# Fitting a nanobody to a Salinisphaera plasmid stabilization protein

A phenylalanine on a β-strand, beside a helical surface of mixed charged and hydrophobic residues, marked this site on the plasmid stabilization system protein of Salinisphaera sp. All structures and binding effects described here came from calculation rather than experiment.

Target: MQAAKLKPYPWKRLWRTFAAGTVVQIEFLRAARAEAREQAAYYQEIEAGLDECFIDELDRILALLSAYPAIGQRIAEDVRRLDLTGFPHAVVYRLEQGRLLILAISHHRRRPGYWRGRLSN

Starting nanobody: QVQLQESGGGLVQAGGSLRLSCAASGNINSINSYGWYRQAPGKERELVAGIRLFGRTYYADSVKGRFTISRDNAKNTVYLQMNSLKPEDTAVYYCAVNLGGWTNWGEPADYWGQGTQVTVSS

A model of the two together, with the target as the first chain:
């Protein structure tokens, strides 16, 4: 085995380590949790396995938001949304210091802004 | 701050079953996933099973088909049903949680229980 003295480039490794260590906390309002469960149950009734696809996509979006909390489109002063791919839903969330508060798993056919009443608390 | 209390460990003959329980208290509304890890003497701690907030599960290959993770949201309790137990399943089993973050399976957990011993005799 031949060991060569190489020049390490830790700055790229440091960037990846730093990014991986800076996930934000995600909390759900009760109503948003209920929406996710209701939508998954609906897909289960339509076709076997479709609920798993929905849950997988929601899981992917939440992982993305945890790593990149500001990636969603701003739709109000402190509220953003990020659409699911392949499903007619968006994650609507409030970006706060140190956490994301999930306000809704909003179906595209709901009235825009129906979740605003959830902010008064 | 989350506290986790495991129970249900013990001594069982090979082929037998045990059900582990993990009761969570404290800031439980921030829990996004539960995991069961195990550590046998001389081995590294490994993720055995996990469950996310909306029901997605994970199982290590060594336990698939034999172990089942489930959650009772009303009791804030997660269970590990262990069937067809083998001597190689002998380990201390730990309940653990990840708060907030939506990370890959097997990433370090935020809070850990004290562990419960499972011993499978031949």
């Amino acid at each position: 085995m031949q060991a060569a003295k190489l020049k390490p480039y830790p700055w790229k490794r440091l960037w990846r380590t730093f990014a991986a260590g800076t996930v934000v906390q995600i909390e759900f309002l009760r109503a948003a949790r209920a929406e996710a469960r209701e939508q998954a149950a609906y897909y289960q009734e339509i076709e076997a396995g479709l609920d798993e696809c929905f849950i997988d996509e929601l899981d992917r979006i939440l992982a993305l938001l945890s790593a990149y909390p500001a990636i969603g489109q701003r739709i109000a002063e402190d509220v953003r949304r990020l659409d699911l791919t392949g499903f007619p839903h968006a994650v609507v969330y409030r970006l706060e210091q140190g956490r994301l508060l999930i306000l809704a798993i909003s179906h595209h056919r709901r009235r825009p802004g129906y979740w605003r009443g959830r902010l008064s608390n | 701050q989350v506290q986790l209390q495991e129970s249900g460990g013990g001594l069982v003959q090979a082929g037998g079953s045990l059900r582990l329980s993990c009761a969570a208290s404290g800031n439980i509304n921030s829990i996004n996933s539960y995991g069961w890890y195990r550590q046998a003497p001389g081995k590294e701690r490994e993720l055995v099973a996990g469950i996310r907030l909306f029901g997605r599960t994970y199982y290590a290959d060594s336990v698939k088909g034999r172990f089942t993770i489930s959650r009772d949201n009303a009791k804030n309790t997660v269970y590990l049903q262990m069937n067809s137990l083998k001597p190689e399943d002998t380990a201390v089993y730990y309940c653990a949680v990840n708060l907030g973050g939506w990370t890959n399976w097997g990433e370090p957990a935020d809070y850990w229980g004290q562990g419960t011993q499972v011993t499978v005799s031949s």

Numbering runs sequentially along each chain, not by an antibody scheme. Mutations were always in the binder, each step building on the parent, the best design so far.

At the start, binder L53 and F54 in CDR2 and W102 in CDR3 surrounded that phenylalanine, target F28. Binder R52 and R56 formed salt bridges with target D59 and D56, respectively.

## Step 1

With L53→I/L99→S/D110→H, predicted affinity increased. Binder I53 kept leucine's contact with target F28 but let go of R33, while binder F54 gained target L62 and binder R56 gained D59. In CDR3, position 99 still only grazed target Q25 and position 110 made no lasting contact. CDR2 may have seated better, though no single mutation could be credited. All three were carried forward.

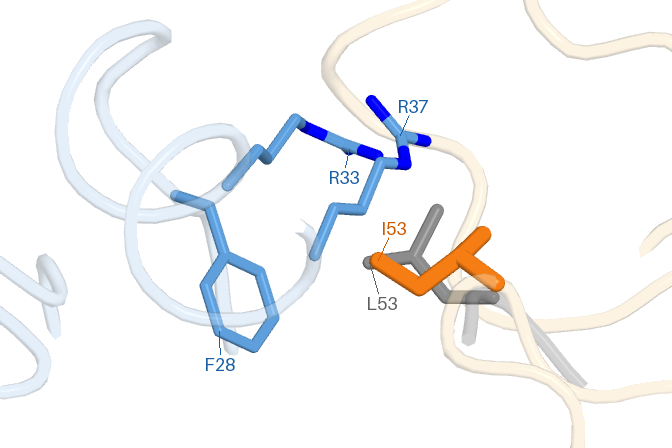
L53→I beside target F28, R33 and R37, with the old side chain gray, the new one orange and target residues blue. Dashes in these pictures mark polar contacts in a single prediction; the discussion ignores those that don't recur across predictions.

## Step 2

R52→S/I53→L/T103→R ranked far worse, and the variant could not be placed reliably. Serine could not replace binder R52's salt bridge to target D59, a plausible cause. However, position 53, against target F28, changed too, as did the previously unengaged CDR3 position 103.

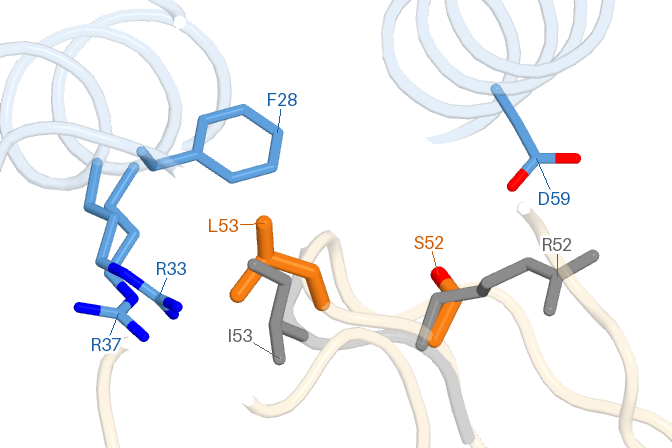
I53→L/R52→S overlaid on the parent's pose, near target F28, R33, R37 and D59.

## Step 3

Predicted binding was much weaker for R52→L/S99→D/G101→N, with no dependable binding geometry. The charge facing target D59 was again removed. Binder G101 had also skimmed target V23 through I26 and S66, where asparagine might not fit, and binder S99, beside Q25, became acidic. These effects could not be separated.

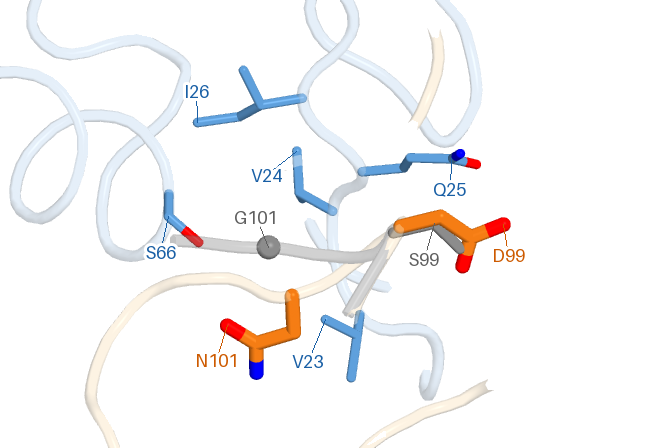
G101→N/S99→D overlaid on the parent's pose, near target V23 through I26 and S66.

## Step 4

S30→R left predicted affinity essentially unchanged. In CDR1, arginine replaced an unengaged serine and formed a salt bridge with target E27, and binder R56 gained one with D59. Against that, the new charge approached target R99, and binder F54 lost L62. Gains and losses perhaps cancelled, and the parent was retained.

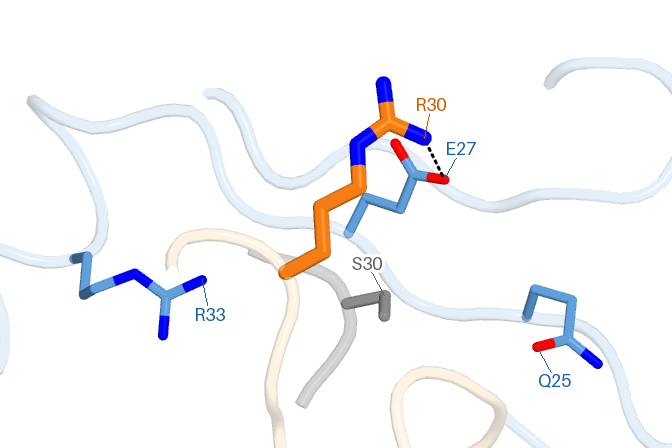
S30→R beside target Q25, E27 and R33.

## Step 5

F54→Y was predicted to diminish binding sharply, and left the pose uncertain. Binder F54 had nestled among target F28, R33, A36, R37, L58 and L62. This largely hydrophobic pocket probably had no room or partner for an added hydroxyl.

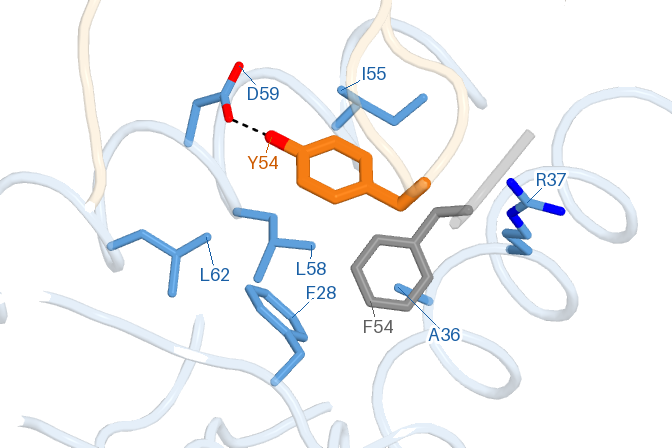
F54→Y among target F28, A36, R37, L58 and L62.

## Step 6

R52→D/G55→A ranked much worse and yielded no trustworthy complex. Reversing the charge facing target D59 would be expected to turn attraction into repulsion. Binder G55, lightly touching target I55, may also have given CDR2 a backbone shape that alanine disfavors.

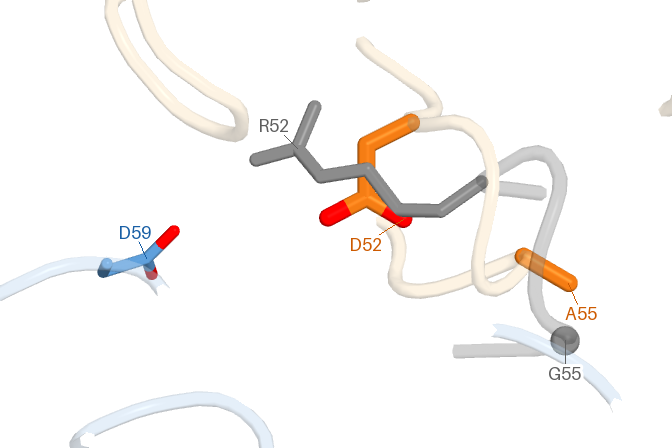
R52→D/G55→A near target D59.

## Step 7

Predicted affinity decreased steeply with F54→W, and the pose was again unresolved. Tryptophan kept an aromatic ring for the pocket between target F28 and L58 but added bulk and a polar NH. Together with tyrosine, it suggested a close fit around phenylalanine.

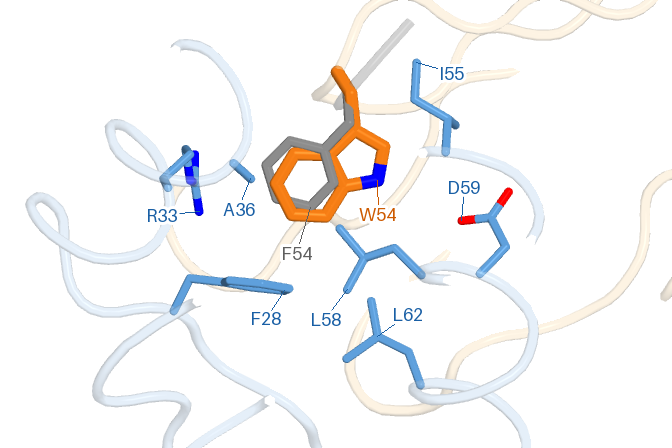
F54→W among target F28, R33, A36, L58 and L62.

## Step 8

N32→Y/W102→T was predicted to bind better. Binder W102 had covered target I26, F28, D59, L62 and A63, with hydrogen bonds to D59 and S66; threonine merely brushed A63. In CDR1, position 32 gave up asparagine's hydrogen bond to the target I26 backbone, and tyrosine took over the D59 hydrogen bond and L62 contact.

The pose shifted. Binder N27 and N29 engaged target E27, and N29 paired backbone to backbone with F28, although binder F54 lost L62 and R56 lost D59. The smaller residue at 102 may have made room for tyrosine. Both mutations entered the parent.

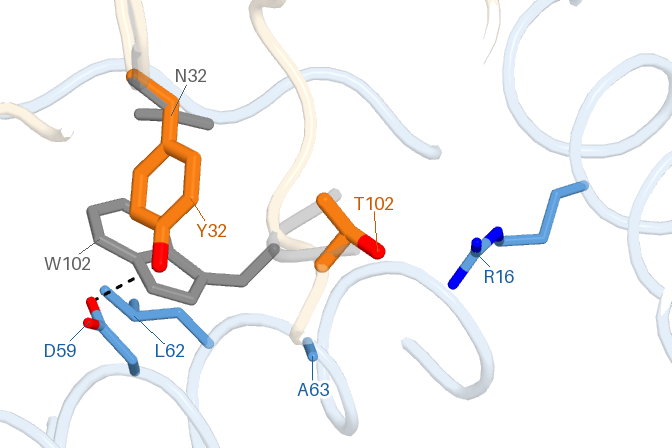
W102→T/N32→Y near target R16, D59, L62 and A63, with the old binder overlaid on the new pose.

## Step 9

Y32→F/Y111→D ranked far below the parent, with no convincing placement. Phenylalanine lacked the hydroxyl that bonded to target D59, which may have mattered. But binder Y111, lightly touching target Q25, became acidic at the same time, so the hydroxyl's role was not isolated.

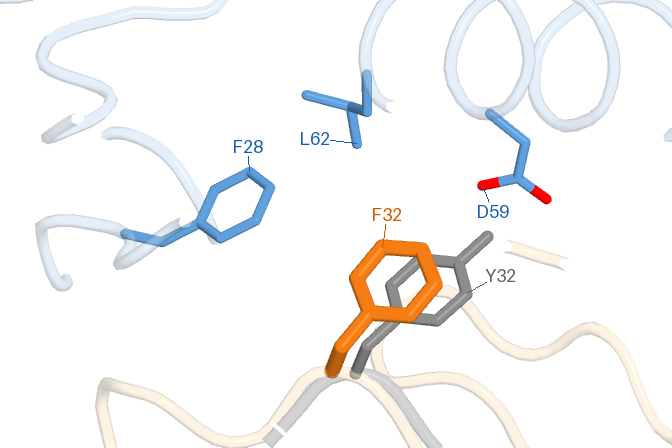
Y32→F beside target F28, D59 and L62.

## Step 10

For Y32→A/T102→W/T103→Q, predicted binding was far weaker. Binder A32 lost tyrosine's hold on target D59 and L62, while W102 reclaimed both, along with F28 and A63, and Q103 met V23. In the shifted pose, binder S30 reached target E27, but N27 and N29 lost it, and binder S99 lost its backbone hydrogen bond to I26. Restoring tryptophan apparently did not make up for the looser grip on the strand.

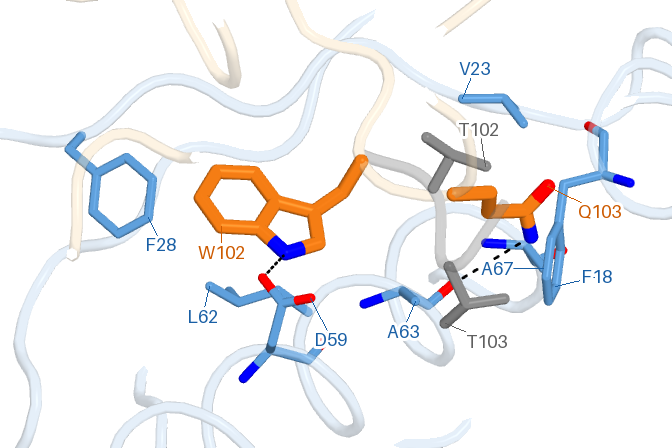
T102→W/T103→Q near target V23, F28, D59, L62 and A63, with the old binder overlaid on the new pose.

## Step 11

N29→F greatly decreased predicted affinity, leaving no credible pose. In CDR1, asparagine had lain against target E27 and hydrogen-bonded to R33 and the F28 backbone. A bulky nonpolar ring probably suited this polar spot poorly.

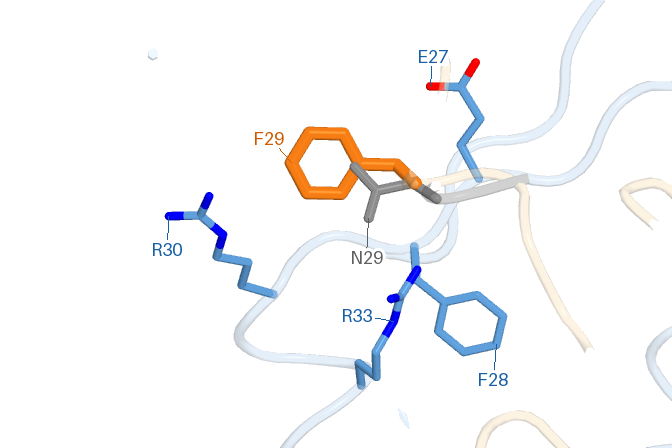
N29→F beside target E27, F28 and R33.

## Step 12

S30→R, now on the newer parent, was predicted to boost binding. Serine had only grazed target I26 and E27. Arginine formed the E27 salt bridge, still near target R99, and this time also hydrogen-bonded to Q25, which binder H110 now contacted too. The pose adopted in step 8 likely let the same mutation do more, and it was kept.

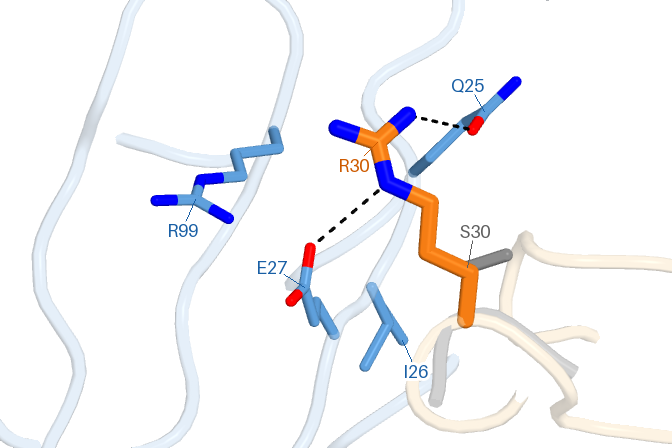
S30→R beside target Q25, I26, E27 and R99.

## Step 13

G101→A ranked better. This CDR3 position kept its backbone hydrogen bond to target S66 and gained contact with L62 and A63. The pose shifted, and binder Y32 moved from target L62 to I26. The methyl group seemed to fill a small hydrophobic gap, and the variant became the parent.

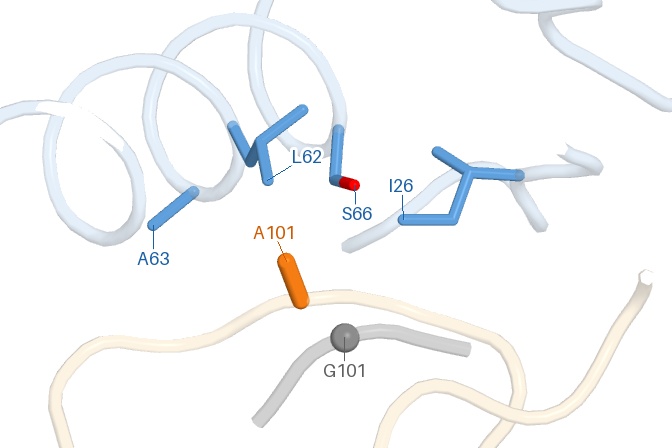
G101→A beside target I26, L62, A63 and S66.

## Step 14

S99→H was predicted to bind much worse. Histidine preserved serine's contact with target Q25 and its backbone bond to I26. Elsewhere, binder N27 lost its bond to target E27, N29 its pairing with F28, and Y32 its contact with I26. Binder R30 settled against target Q25 and R52 regained D59, without compensating. The larger side chain may have pushed CDR1 off the strand.

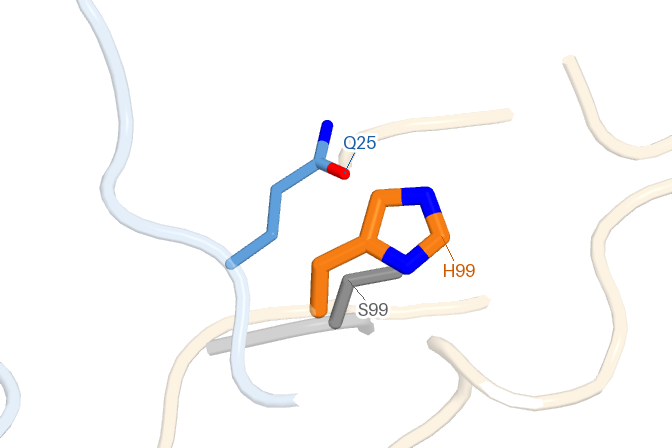
S99→H beside target Q25.

## Step 15

With N27→D/S99→R, predicted affinity decreased substantially. Binder D27 lost asparagine's hydrogen bond to target E27, as might be expected between two acids. The arginine kept serine's contacts, but binder Y32 again lost target I26, and H110 lost Q25. Repulsion, crowding or both could have been responsible.

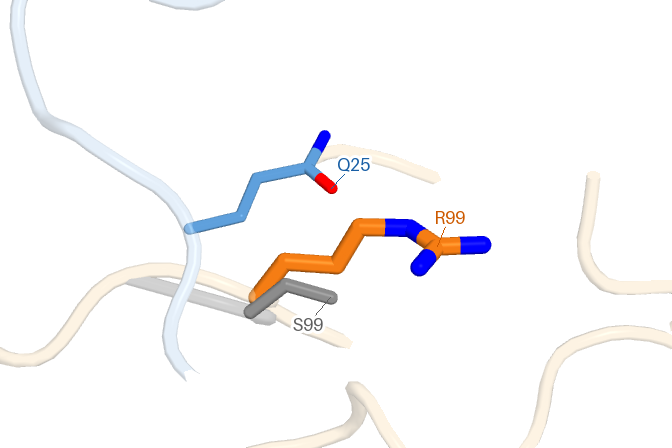
S99→R beside target Q25.

## Step 16

N29→D/R56→D/T102→V ranked far worse, and no reliable pose emerged. Binder N29 had lain against target E27, and binder R56 had paired with target D56, so both mutations introduced an acid beside an acid. That seemed a likelier cause than valine at 102, where threonine had only skimmed target V23 and A63.

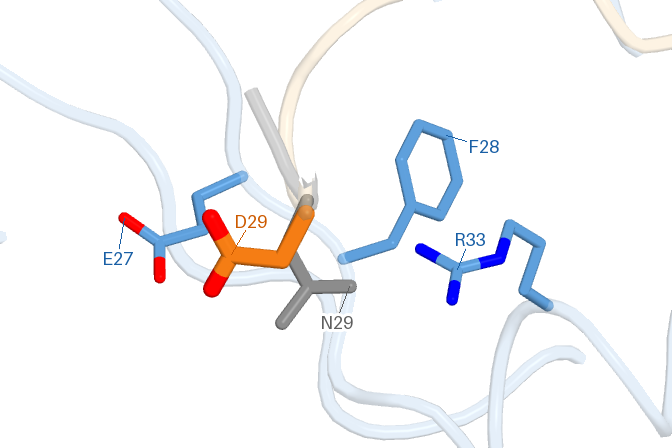
N29→D overlaid on the parent's pose, near target E27, F28 and R33.

## Step 17

Predicted binding became much weaker with I53→R, and the geometry was uncertain. Isoleucine had rested against target F28, with a backbone hydrogen bond to R37. Arginine presumably traded a compact hydrophobic contact for positive charge near target R33 and R37.

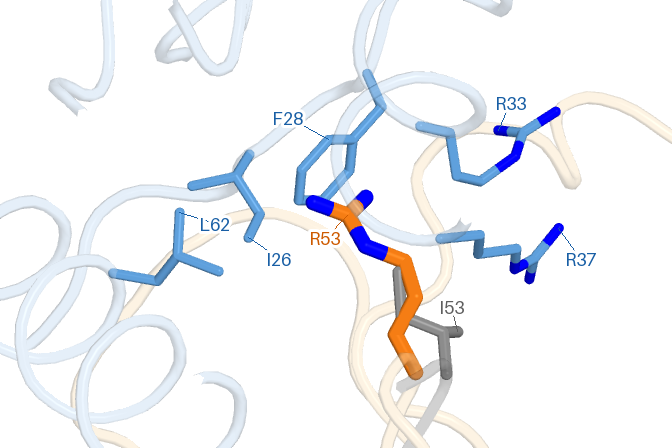
I53→R overlaid on the parent's pose, near target F28, R33 and R37.

## What this target wants from a binder

The best design came from step 13 and carried S30→R/N32→Y/L53→I/L99→S/G101→A/W102→T/D110→H. It ranked far better than the start, with a confidently predicted interface.

Final nanobody: QVQLQESGGGLVQAGGSLRLSCAASGNINRIYSYGWYRQAPGKERELVAGIRIFGRTYYADSVKGRFTISRDNAKNTVYLQMNSLKPEDTAVYYCAVNSGATTNWGEPAHYWGQGTQVTVSS

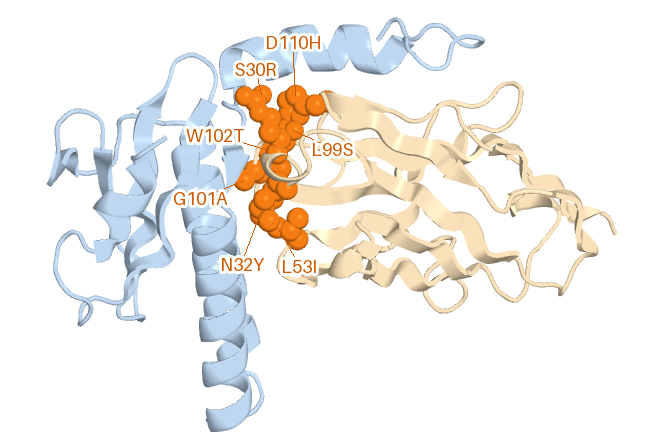
The final complex, with the target pale blue, the binder pale orange and side chains differing from the start as orange spheres.

The predictions favor a binder that follows the target strand from Q25 to F28, using backbone hydrogen bonds from N29 and a small S99, with neutral polar N27 and positive R30 facing target E27. They favor compact hydrophobic I53 against target F28, phenylalanine at 54 in the adjoining pocket, and alanine at 101 against target L62 and A63.

Toward the acidic helix, they favor binder R56 opposite target D56, and binder Y32 bonding to D59, paired with a small residue at 102. Keeping binder R52 also looks prudent, although it was never mutated alone and its salt bridge was absent from the final model.

They disfavor larger aromatics at binder position 54, bulk at 29 or 99, and arginine at 53. Acids facing target E27, D56 or D59 also look unfavorable, though these were only tried alongside other mutations.